# Recognition of Ribosomal Protein L7ae by an Antibody Fv

The target is the 50S ribosomal protein L7ae from Lachnospiraceae.

Target sequence: MRIRKLKSMLGIAAKAGKVESGGFCSENCIKSGKAFLVICAENASDRTKKTFKDMCAFRNVTYREVFDKDTLGHVIGKEERTSVAVKDEKIAAVILSLIDVQ

Starting antibody Fv, heavy chain (HC) and light chain (LC), each numbered sequentially: VH: QVQLLESGAVLARPGTSVKISCKASGFPLTAKGFHWVKQRPGQGLEWIGGNDPGDGELMYDPKFQGRVTITADTSTSTVFMELSSLRSEDTAVYYCARRLVLQLRYWGQGTLVTVSS VL: DIQMTQSPSSLSASVGDRVTITCKASQDISNFLSWYQQKPEKAPKSLIYYGNGLQDGVPSRFSGSGSGTDYTLTISSLQPEDFATYYCLQFSENPLTFGGGTKVEIK

Folding the sequences together gives this model.
């Protein structure tokens, strides 16, 4: 995982208006078909992680767990956040590659 | 899990049309991010067209000269490709594929179309 | 249209060999490229996305690299199940275009 570039790219995506964050907004993004990638915080509750993981699987949306809630919120210029949904395919591909790189 | 099941092999005459179905299971279908790929016997892969994964806008390779129509029926979780004015060079396997995050992630098993007089 | 020149068109290699396959785009495609494996009589399988991202369930002996116009798929230690044809696909602009394919044969 390319941590510095990943944090930077999430911040850029947020500034470009290409993310939704927080449980309600992320869920709406998934259900409306606008989400290409959903990131849930690693220290979110097991119930919350299962909810987002199952919702993404049902909607065929790519799902990852990265950072704690404080970090996930901070990198997008927000307070603590349990989830982020990325709404742009190209930006999602870049972010996903930075998560999945060896 | 995610599965794309295509309709069965077709034997067609030149000048006729064929409509291939691709039934998606494992997720609710939207008319977004489904692409079609052609492969002639012994040949490489060729992109035909698809709908945009974000807004569903249809895109076609120009060399199909308006002979291809891509549609979807969300109530049956099925996407379709219709190829008209069939010619001998249209004899090929036709794949449907699900586009996710700049890749064709899931593929149907392929539909053989044979065009002969 | 973006032309994808894939090379070699075929190669023969032994189990354990390092294999490299290249795709060259006619213009900068900014890593918007994916790699696929196709075995005879089967649908293609996604291997690599965004130039270097390894798809879930794909063995770590597969890797992608490159930038701009030049991209490479590497198999670090060829296995018997890697006998297949490999294709690149660019997603930079429509129409999407495949490379011509590379047939990998086991000696």
């Amino acid at each position: 995982m390319r941590i510095r570039k990943l944090k930077s790219m999430l911040g850029i995506a947020a500034k470009a208006g290409k993310v939704e964050s927080g449980g309600f907004c992320s869920e709406n993004c998934i259900k409306s078909g606008k989400a290409f990638l959903v990131i849930c915080a690693e220290n979110a509750s097991d119930r919350t992680k299962k909810t987002f993981k199952d919702m993404c699987a049902f909607r065929n949306v790519t799902y990852r767990e990265v950072f704690d809630k404080d970090t996930l919120g901070h990198v997008i210029g927000k307070e603590e956040r349990t989830s982020v949904a990325v709404k742009d395919e190209k930006i999602a591909a870049v972010i996903l590659s930075l998560i999945d790189v060896q | 899990q995610v599965q794309l099941l295509e309709s069965g092999a077709v034997l067609a005459r030149p000048g006729t049309s064929v409509k291939i179905s691709c039934k998606a299971s494992g997720f609710p279908l939207t008319a977004k991010g489904f692409h079609w790929v052609k492969q002639r016997p012994g040949q490489g892969l060729e992109w035909i067209g698809g709908n945009d994964p974000g807004d569903g806008e249809l895109m076609y390779d120009p060399k199909f000269q308006g002979r291809v129509t891509i549609t979807a029926d969300t109530s049956t979780s099925t996407v379709f490709m219709e190829l008209s004015s069939l010619r001998s060079e249209d004899t090929a396997v036709y794949y449907c594929a699900r586009r996710l995050v700049l890749q064709l992630r899931y593929w149907g098993q392929g539909t053989l179309v044979t065009v002969s007089s | 249209d973006i032309q994808m020149t894939q090379s070699p068109s075929s190669l023969s290699a032994s189990v354990g060999d390092r294999v490299t396959i290249t795709c060259k785009a006619s213009q900068d495609i900014s890593n918007f490229l994916s790699w696929y494996q196709q075995k005879p009589e089967k649908a293609p399988k996604s291997l690599i996305y965004y130039g270097n991202g390894l798809q879930d369930g794909v063995p770590s002996r597969f890797s992608g690299s490159g930038s701009g116009t030049d991209y490479t798929l590497t198999i670090s230690s060829l296995q018997p199940e890697d006998f297949a044809t490999y294709y690149c696909l660019q997603f930079s602009e429509n129409p999407l275009t495949f490379g011509g394919g590379t047939k990998v044969e086991i000696k």

Both the structures and the effects of each sequence change come from a structure prediction model; nothing here is measured, and whether any of these antibodies binds is unknown.

## HC loops near target F36 and E89

The first mutant carries G to Q at position 54 of HC, in CDR-H2. It is predicted to leave binding essentially unchanged, and the baseline stays as it was. In the baseline, HC G54 makes only slight contact with target F36. HC Q54 packs against F36, and its side chain hydrogen-bonds to the backbone of target K87. The contacts do not explain why these additions bring no predicted benefit.

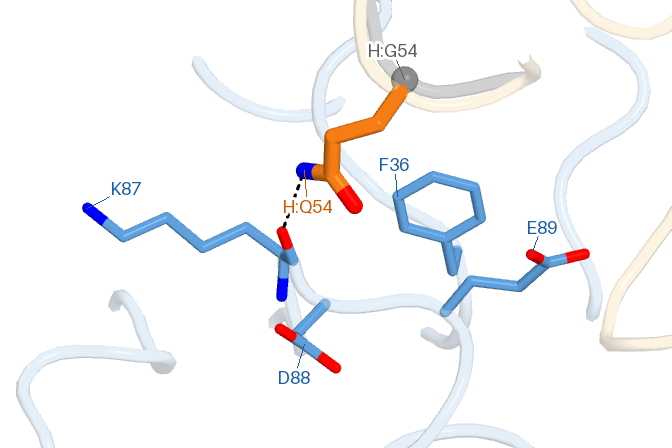
HC G54Q beside target F36, K87, D88 and E89, with the old side chain in gray, the new one in orange and the target's residues in blue. In every panel, a dashed line is a polar contact in that particular model; the text follows the consensus of the predictions, so the two can differ.

The next mutation is R to V at position 99 of HC, in CDR-H3. It is predicted to destabilize the complex severely, so R99 is kept. HC R99 forms a salt bridge with target E89. Valine has no charge to offer that glutamate, which probably accounts for much of the loss. The model does not place V99 with confidence, so any contacts it might make instead are unknown.

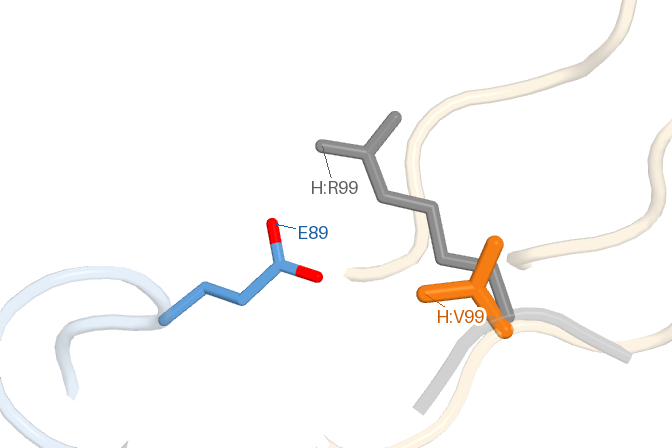
HC R99V near target E89, with the variant laid onto the earlier design's pose.

## CDR-H1 and CDR-H3 at target F58 to T62

In CDR-H1, the mutation is P to A at position 28 of HC. This mutant is predicted to strengthen binding by a clear margin, and A28 joins the baseline. HC P28 packs on target F58 and R59. HC A28 keeps the contact with F58 and gives up the one with R59, but its backbone now hydrogen-bonds with the backbone of F58. Proline's ring limits backbone hydrogen bonding in a way alanine's side chain does not, a likely source of the gain.

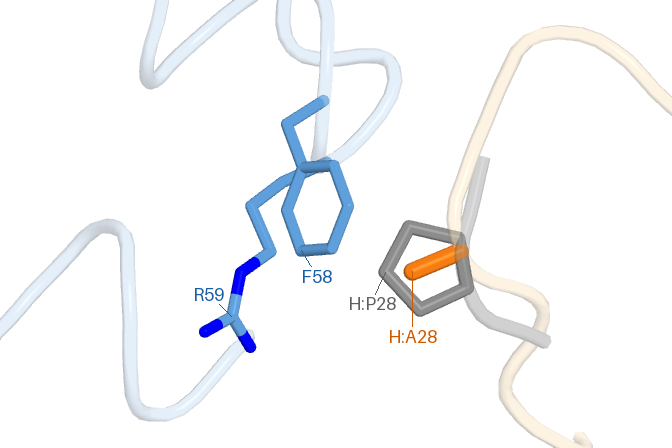
HC P28A facing target F58 and R59.

With A28 in place, L to I at position 100 of HC changes a side chain in CDR-H3. The predicted effect is neutral, and the baseline keeps L100. The leucine packs on target N60, while the isoleucine only grazes N60 and T62. The two residues are similar in size and equally apolar, which may be why the lighter contact costs nothing noticeable.

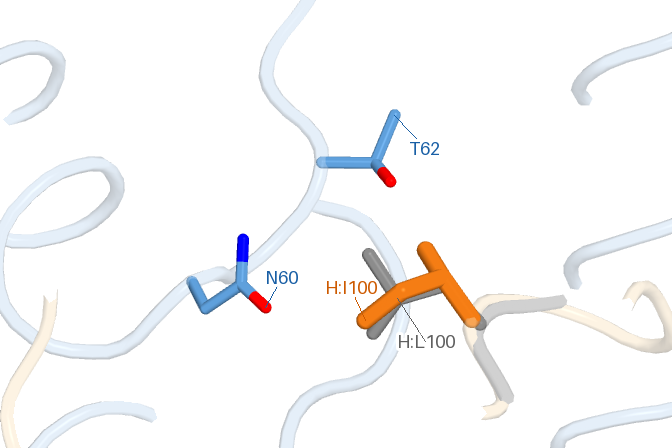
HC L100I near target N60 and T62.

## CDR-H2 and the light-chain loops

Two mutations come together in the next mutant: G to Q at position 54 of HC, now alongside A28, and S to N at position 92 of LC, in CDR-L3. No real change in binding is predicted, and neither mutation is carried forward. HC Q54 again packs on target F36 and hydrogen-bonds through its side chain to the backbone of K87. LC N92 merely touches target K90, just as S92 did. As before, the contacts gained by Q54 have no visible predicted payoff.

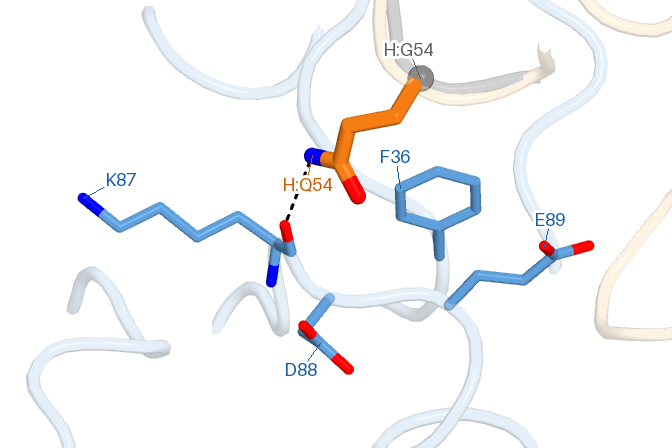
HC G54Q beside target F36, K87, D88 and E89.

Another pair follows, both in LC: G to V at position 53, in CDR-L2, and S to N at position 92, in CDR-L3. Together they are predicted to strengthen binding clearly, and both enter the baseline. LC G53 has no steady contact with the target, whereas V53 packs on target S97 and D100. The backbone of LC N92 now hydrogen-bonds to target K90. In exchange, LC Y49 no longer packs on S97. Valine supplies an apolar surface that glycine lacks, a plausible contribution, but the pair was not separated and the gain cannot be assigned to either mutation.

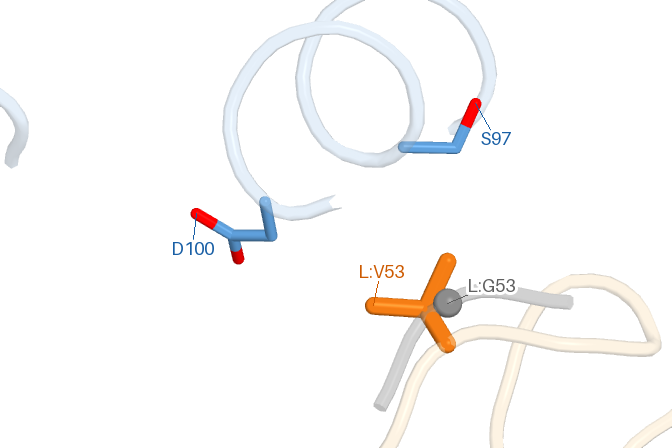
LC G53V near target S97 and D100.

## CDR-H3, CDR-L3 and their neighbors

Y to L at position 106 of HC lies in CDR-H3. A large predicted loss follows, and Y106 remains. The tyrosine itself has only slight contact with target N60, and the leucine has none that is steady. The wider changes are more telling. HC K32 loses its side-chain hydrogen bond to the backbone of target G33, HC P53 stops packing on E89, and HC R98 loses its hydrogen bond to N60. New packing of HC A28 on R59 and a backbone hydrogen bond from HC V101 to E89 do not compensate. Leucine lacks tyrosine's aromatic ring and hydroxyl, so Y106 may matter mainly by supporting its neighbors.

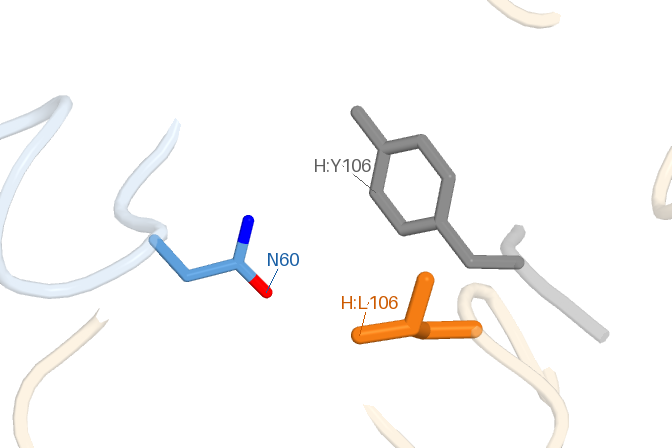
HC Y106L near target N60.

The next mutant combines R to A at position 105 of HC, in CDR-H3, with F to L at position 91 of LC, in CDR-L3. It is predicted to weaken binding drastically, and the baseline is unchanged. HC R105 has no steady target contact, and LC F91 makes only a light one with target K90. Neither replacement is positioned confidently. Such sparse contacts do not explain so large a loss, nor does this mutant show which mutation causes it.

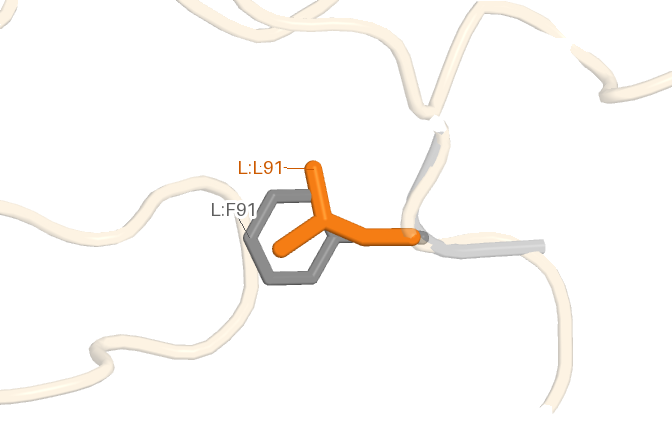
LC F91L, with the variant laid onto the earlier design's pose and no target residue close enough to be drawn.

P to A at position 53 of HC and Q to L at position 55 of LC, in CDR-H2 and CDR-L2 respectively, are tested as a pair. Predicted binding stays about level, and neither mutation is adopted. HC P53 packs on target F36 and E89; A53 keeps F36 but loses E89. LC position 55 has no steady target contact with either residue. Alanine is still apolar, which may be enough to preserve the contact with F36.

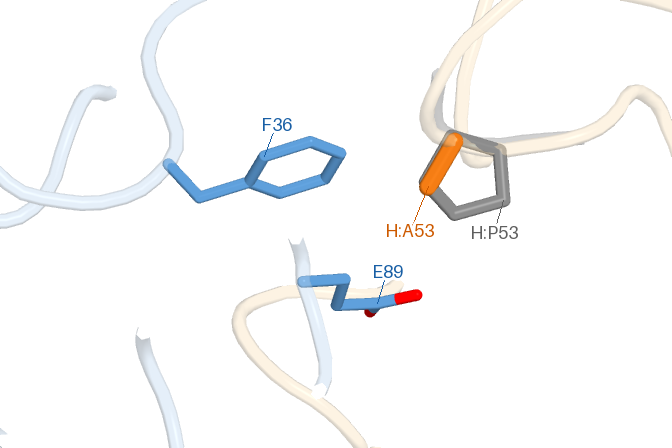
HC P53A near target F36 and E89.

In HC, G to Q at position 54 is then joined to R to V at position 99. The combination is predicted to destabilize the complex severely, and the baseline holds. The baseline's G54 lightly touches target G33 and F36, and its R99 forms the salt bridge with E89. Neither new side chain has a reliable modelled position. The loss matches that of R99V alone in the starting design, so a missing positive charge opposite E89 remains the likeliest cause, and Q54 does not rescue it.

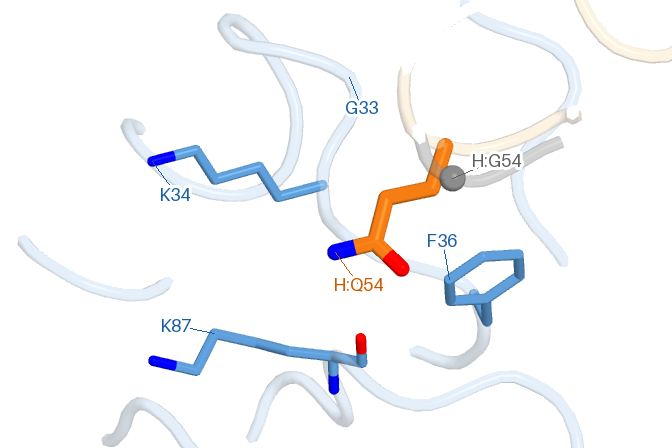
HC G54Q near target G33, K34, F36 and K87, with the variant laid onto the earlier design's pose.

F to L at position 91 of LC now stands alone. By itself it is predicted to weaken binding drastically, so F91 stays. This shows that F91L is sufficient for a loss of that size, while the effect of HC R105A remains unresolved. LC F91 only brushes target K90, and L91 has no dependable pose. Leucine is apolar but not aromatic, so the ring may be needed to support the surrounding loop rather than to grip the target.

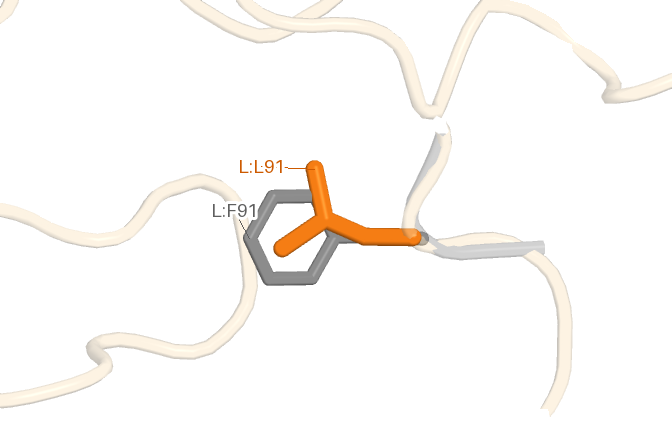
LC F91L alone, with the variant laid onto the earlier design's pose and no target residue close enough to be drawn.

## CDR-L2 on the target helix

Y to R at position 50 of LC falls in CDR-L2. The mutant shows a clear predicted gain in binding, and R50 enters the baseline. LC Y50 packs on target V94 and S97. R50 retains both contacts, adds packing on A93 and hydrogen-bonds to S97. Arginine's long side chain is part apolar and part polar, which probably suits a surface where alanine and valine lie beside serine.

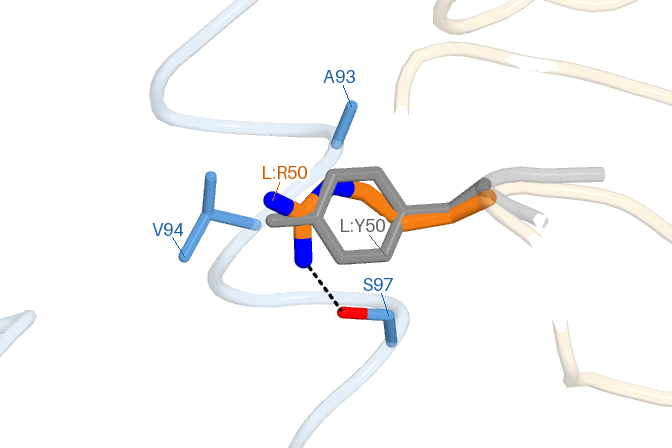
LC Y50R on target A93, V94 and S97.

## The CDR-H3 ridge

L to A at position 100 of HC revisits a CDR-H3 residue. This time a severe loss is predicted, and L100 is retained. Packing on target N60 disappears, and with it the hydrogen bonds from HC K32 to the backbone of G33 and from HC R98 to N60. An added hydrogen bond between LC N92 and K90 does not make up for them. Alanine is probably too small here, which fits the neutral result for the larger isoleucine.

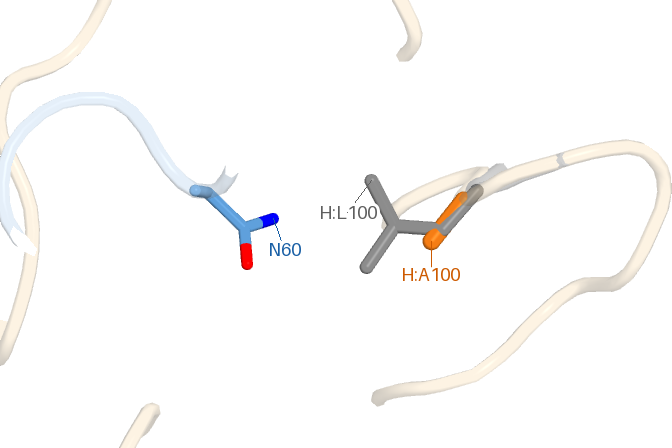
HC L100A near target N60.

Two positions earlier, the mutation is R to E at position 98 of HC. It is predicted to destabilize the complex severely and is not kept. HC R98 hydrogen-bonds to target N60. Glutamate is shorter and carries the opposite charge, so it may be unable to take over that role, although its modelled position is too uncertain to show what it does instead.

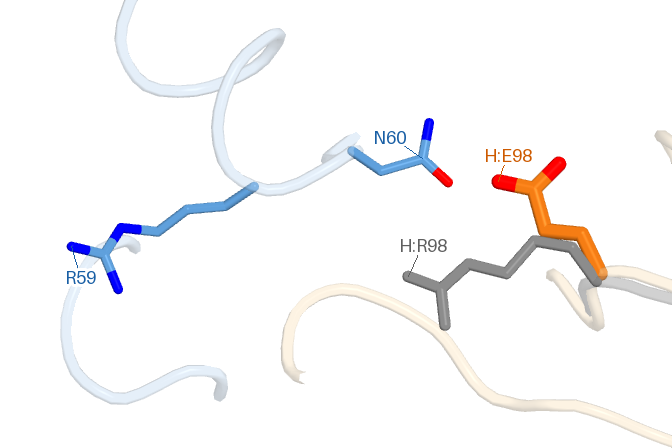
HC R98E near target R59 and N60, with the variant laid onto the earlier design's pose.

G to M at position 54 and V to R at position 101, both in HC, form the next mutant. Binding is predicted to weaken drastically, and the baseline stands. HC M54 packs on target F36, which G54 only touches. HC V101 packs on A92, A93 and L96; R101 keeps L96, loses both alanines, and packs on and hydrogen-bonds to T62. Contacts also vanish between HC K32 and G33, LC F32 and V94, and LC V53 and D100. A large, charged arginine is probably a poor match for the small apolar alanines, though the two mutations are not separated.

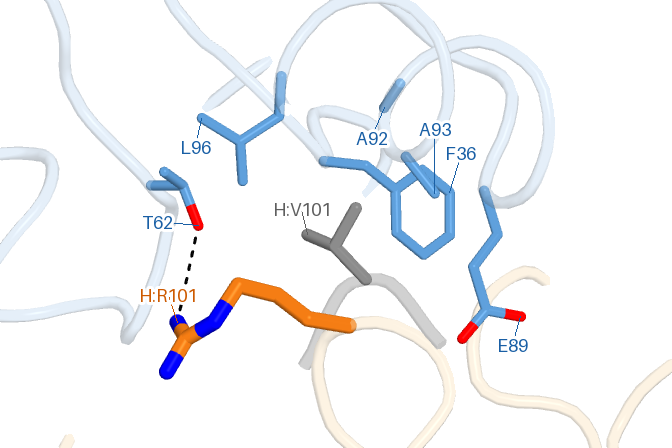
HC V101R near target F36, T62, E89, A92, A93 and L96.

L to K at position 100 and V to Y at position 101, again in HC, are made together. This mutant too is predicted to bind far more weakly, and neither mutation is taken up. HC K100 still packs on target N60, and it hydrogen-bonds to the backbone of N60 and to T62. HC Y101 packs on A93 and L96 but loses A92. Tyrosine's bulk may fit poorly where valine sat, yet the contacts alone do not account for the size of the loss, and either mutation could be responsible.

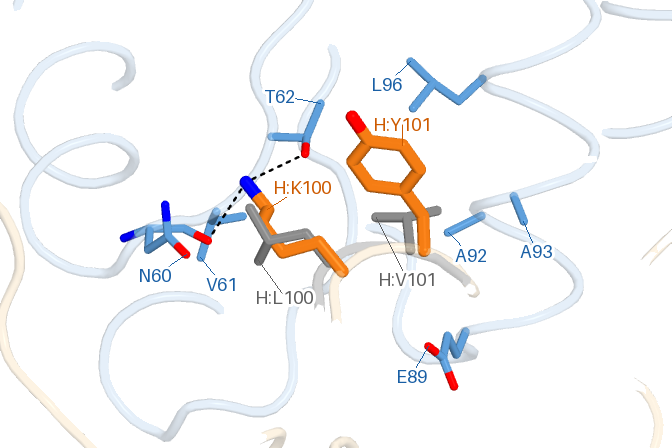
HC L100K and V101Y near target N60, V61, T62, E89, A92, A93 and L96.

## What this target wants from a binder

The best design overall is the last baseline, which carries HC P28A and LC Y50R, G53V and S92N. It is predicted to bind far more strongly than the starting antibody.

Final antibody Fv, HC and LC: VH: QVQLLESGAVLARPGTSVKISCKASGFALTAKGFHWVKQRPGQGLEWIGGNDPGDGELMYDPKFQGRVTITADTSTSTVFMELSSLRSEDTAVYYCARRLVLQLRYWGQGTLVTVSS VL: DIQMTQSPSSLSASVGDRVTITCKASQDISNFLSWYQQKPEKAPKSLIYRGNVLQDGVPSRFSGSGSGTDYTLTISSLQPEDFATYYCLQFNENPLTFGGGTKVEIK

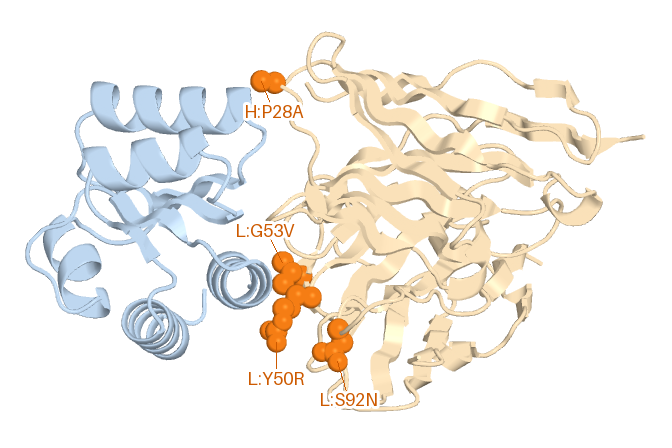
The whole final complex, with the target in pale blue, the binder in pale orange and the side chains that differ from the start as orange spheres.

The predictions favor a CDR-H3 that combines charge with apolar surface. A positive charge at HC 99 should face target E89, since valine there fails in both mutants that carry it. Arginine at HC 98 is preferred beside N60, and glutamate is to be avoided. HC 100 calls for a sizeable apolar side chain: leucine and isoleucine serve equally, while alanine is too small. Valine at HC 101 suits the surface of A92, A93 and L96. Arginine and tyrosine there appear only in losing pairs, so caution about large side chains is reasonable but unproven.

Aromatic residues at HC 106 and LC 91 deserve protection despite their slight target contacts, because leucine at either position is predicted to be very costly. At HC 28, alanine is favored over proline, probably for its backbone bond to F58.

Along the helix from A93 to S97, the light chain does best with a long side chain that can both pack and hydrogen-bond, as arginine does at LC 50. Valine at LC 53 and asparagine at LC 92 are favored as a pair, with their separate shares unknown. HC 54 offers little: glutamine gains contacts there without any predicted improvement. For this target, a new contact is therefore weak evidence of a better binder unless the residues supporting the CDR loops stay intact.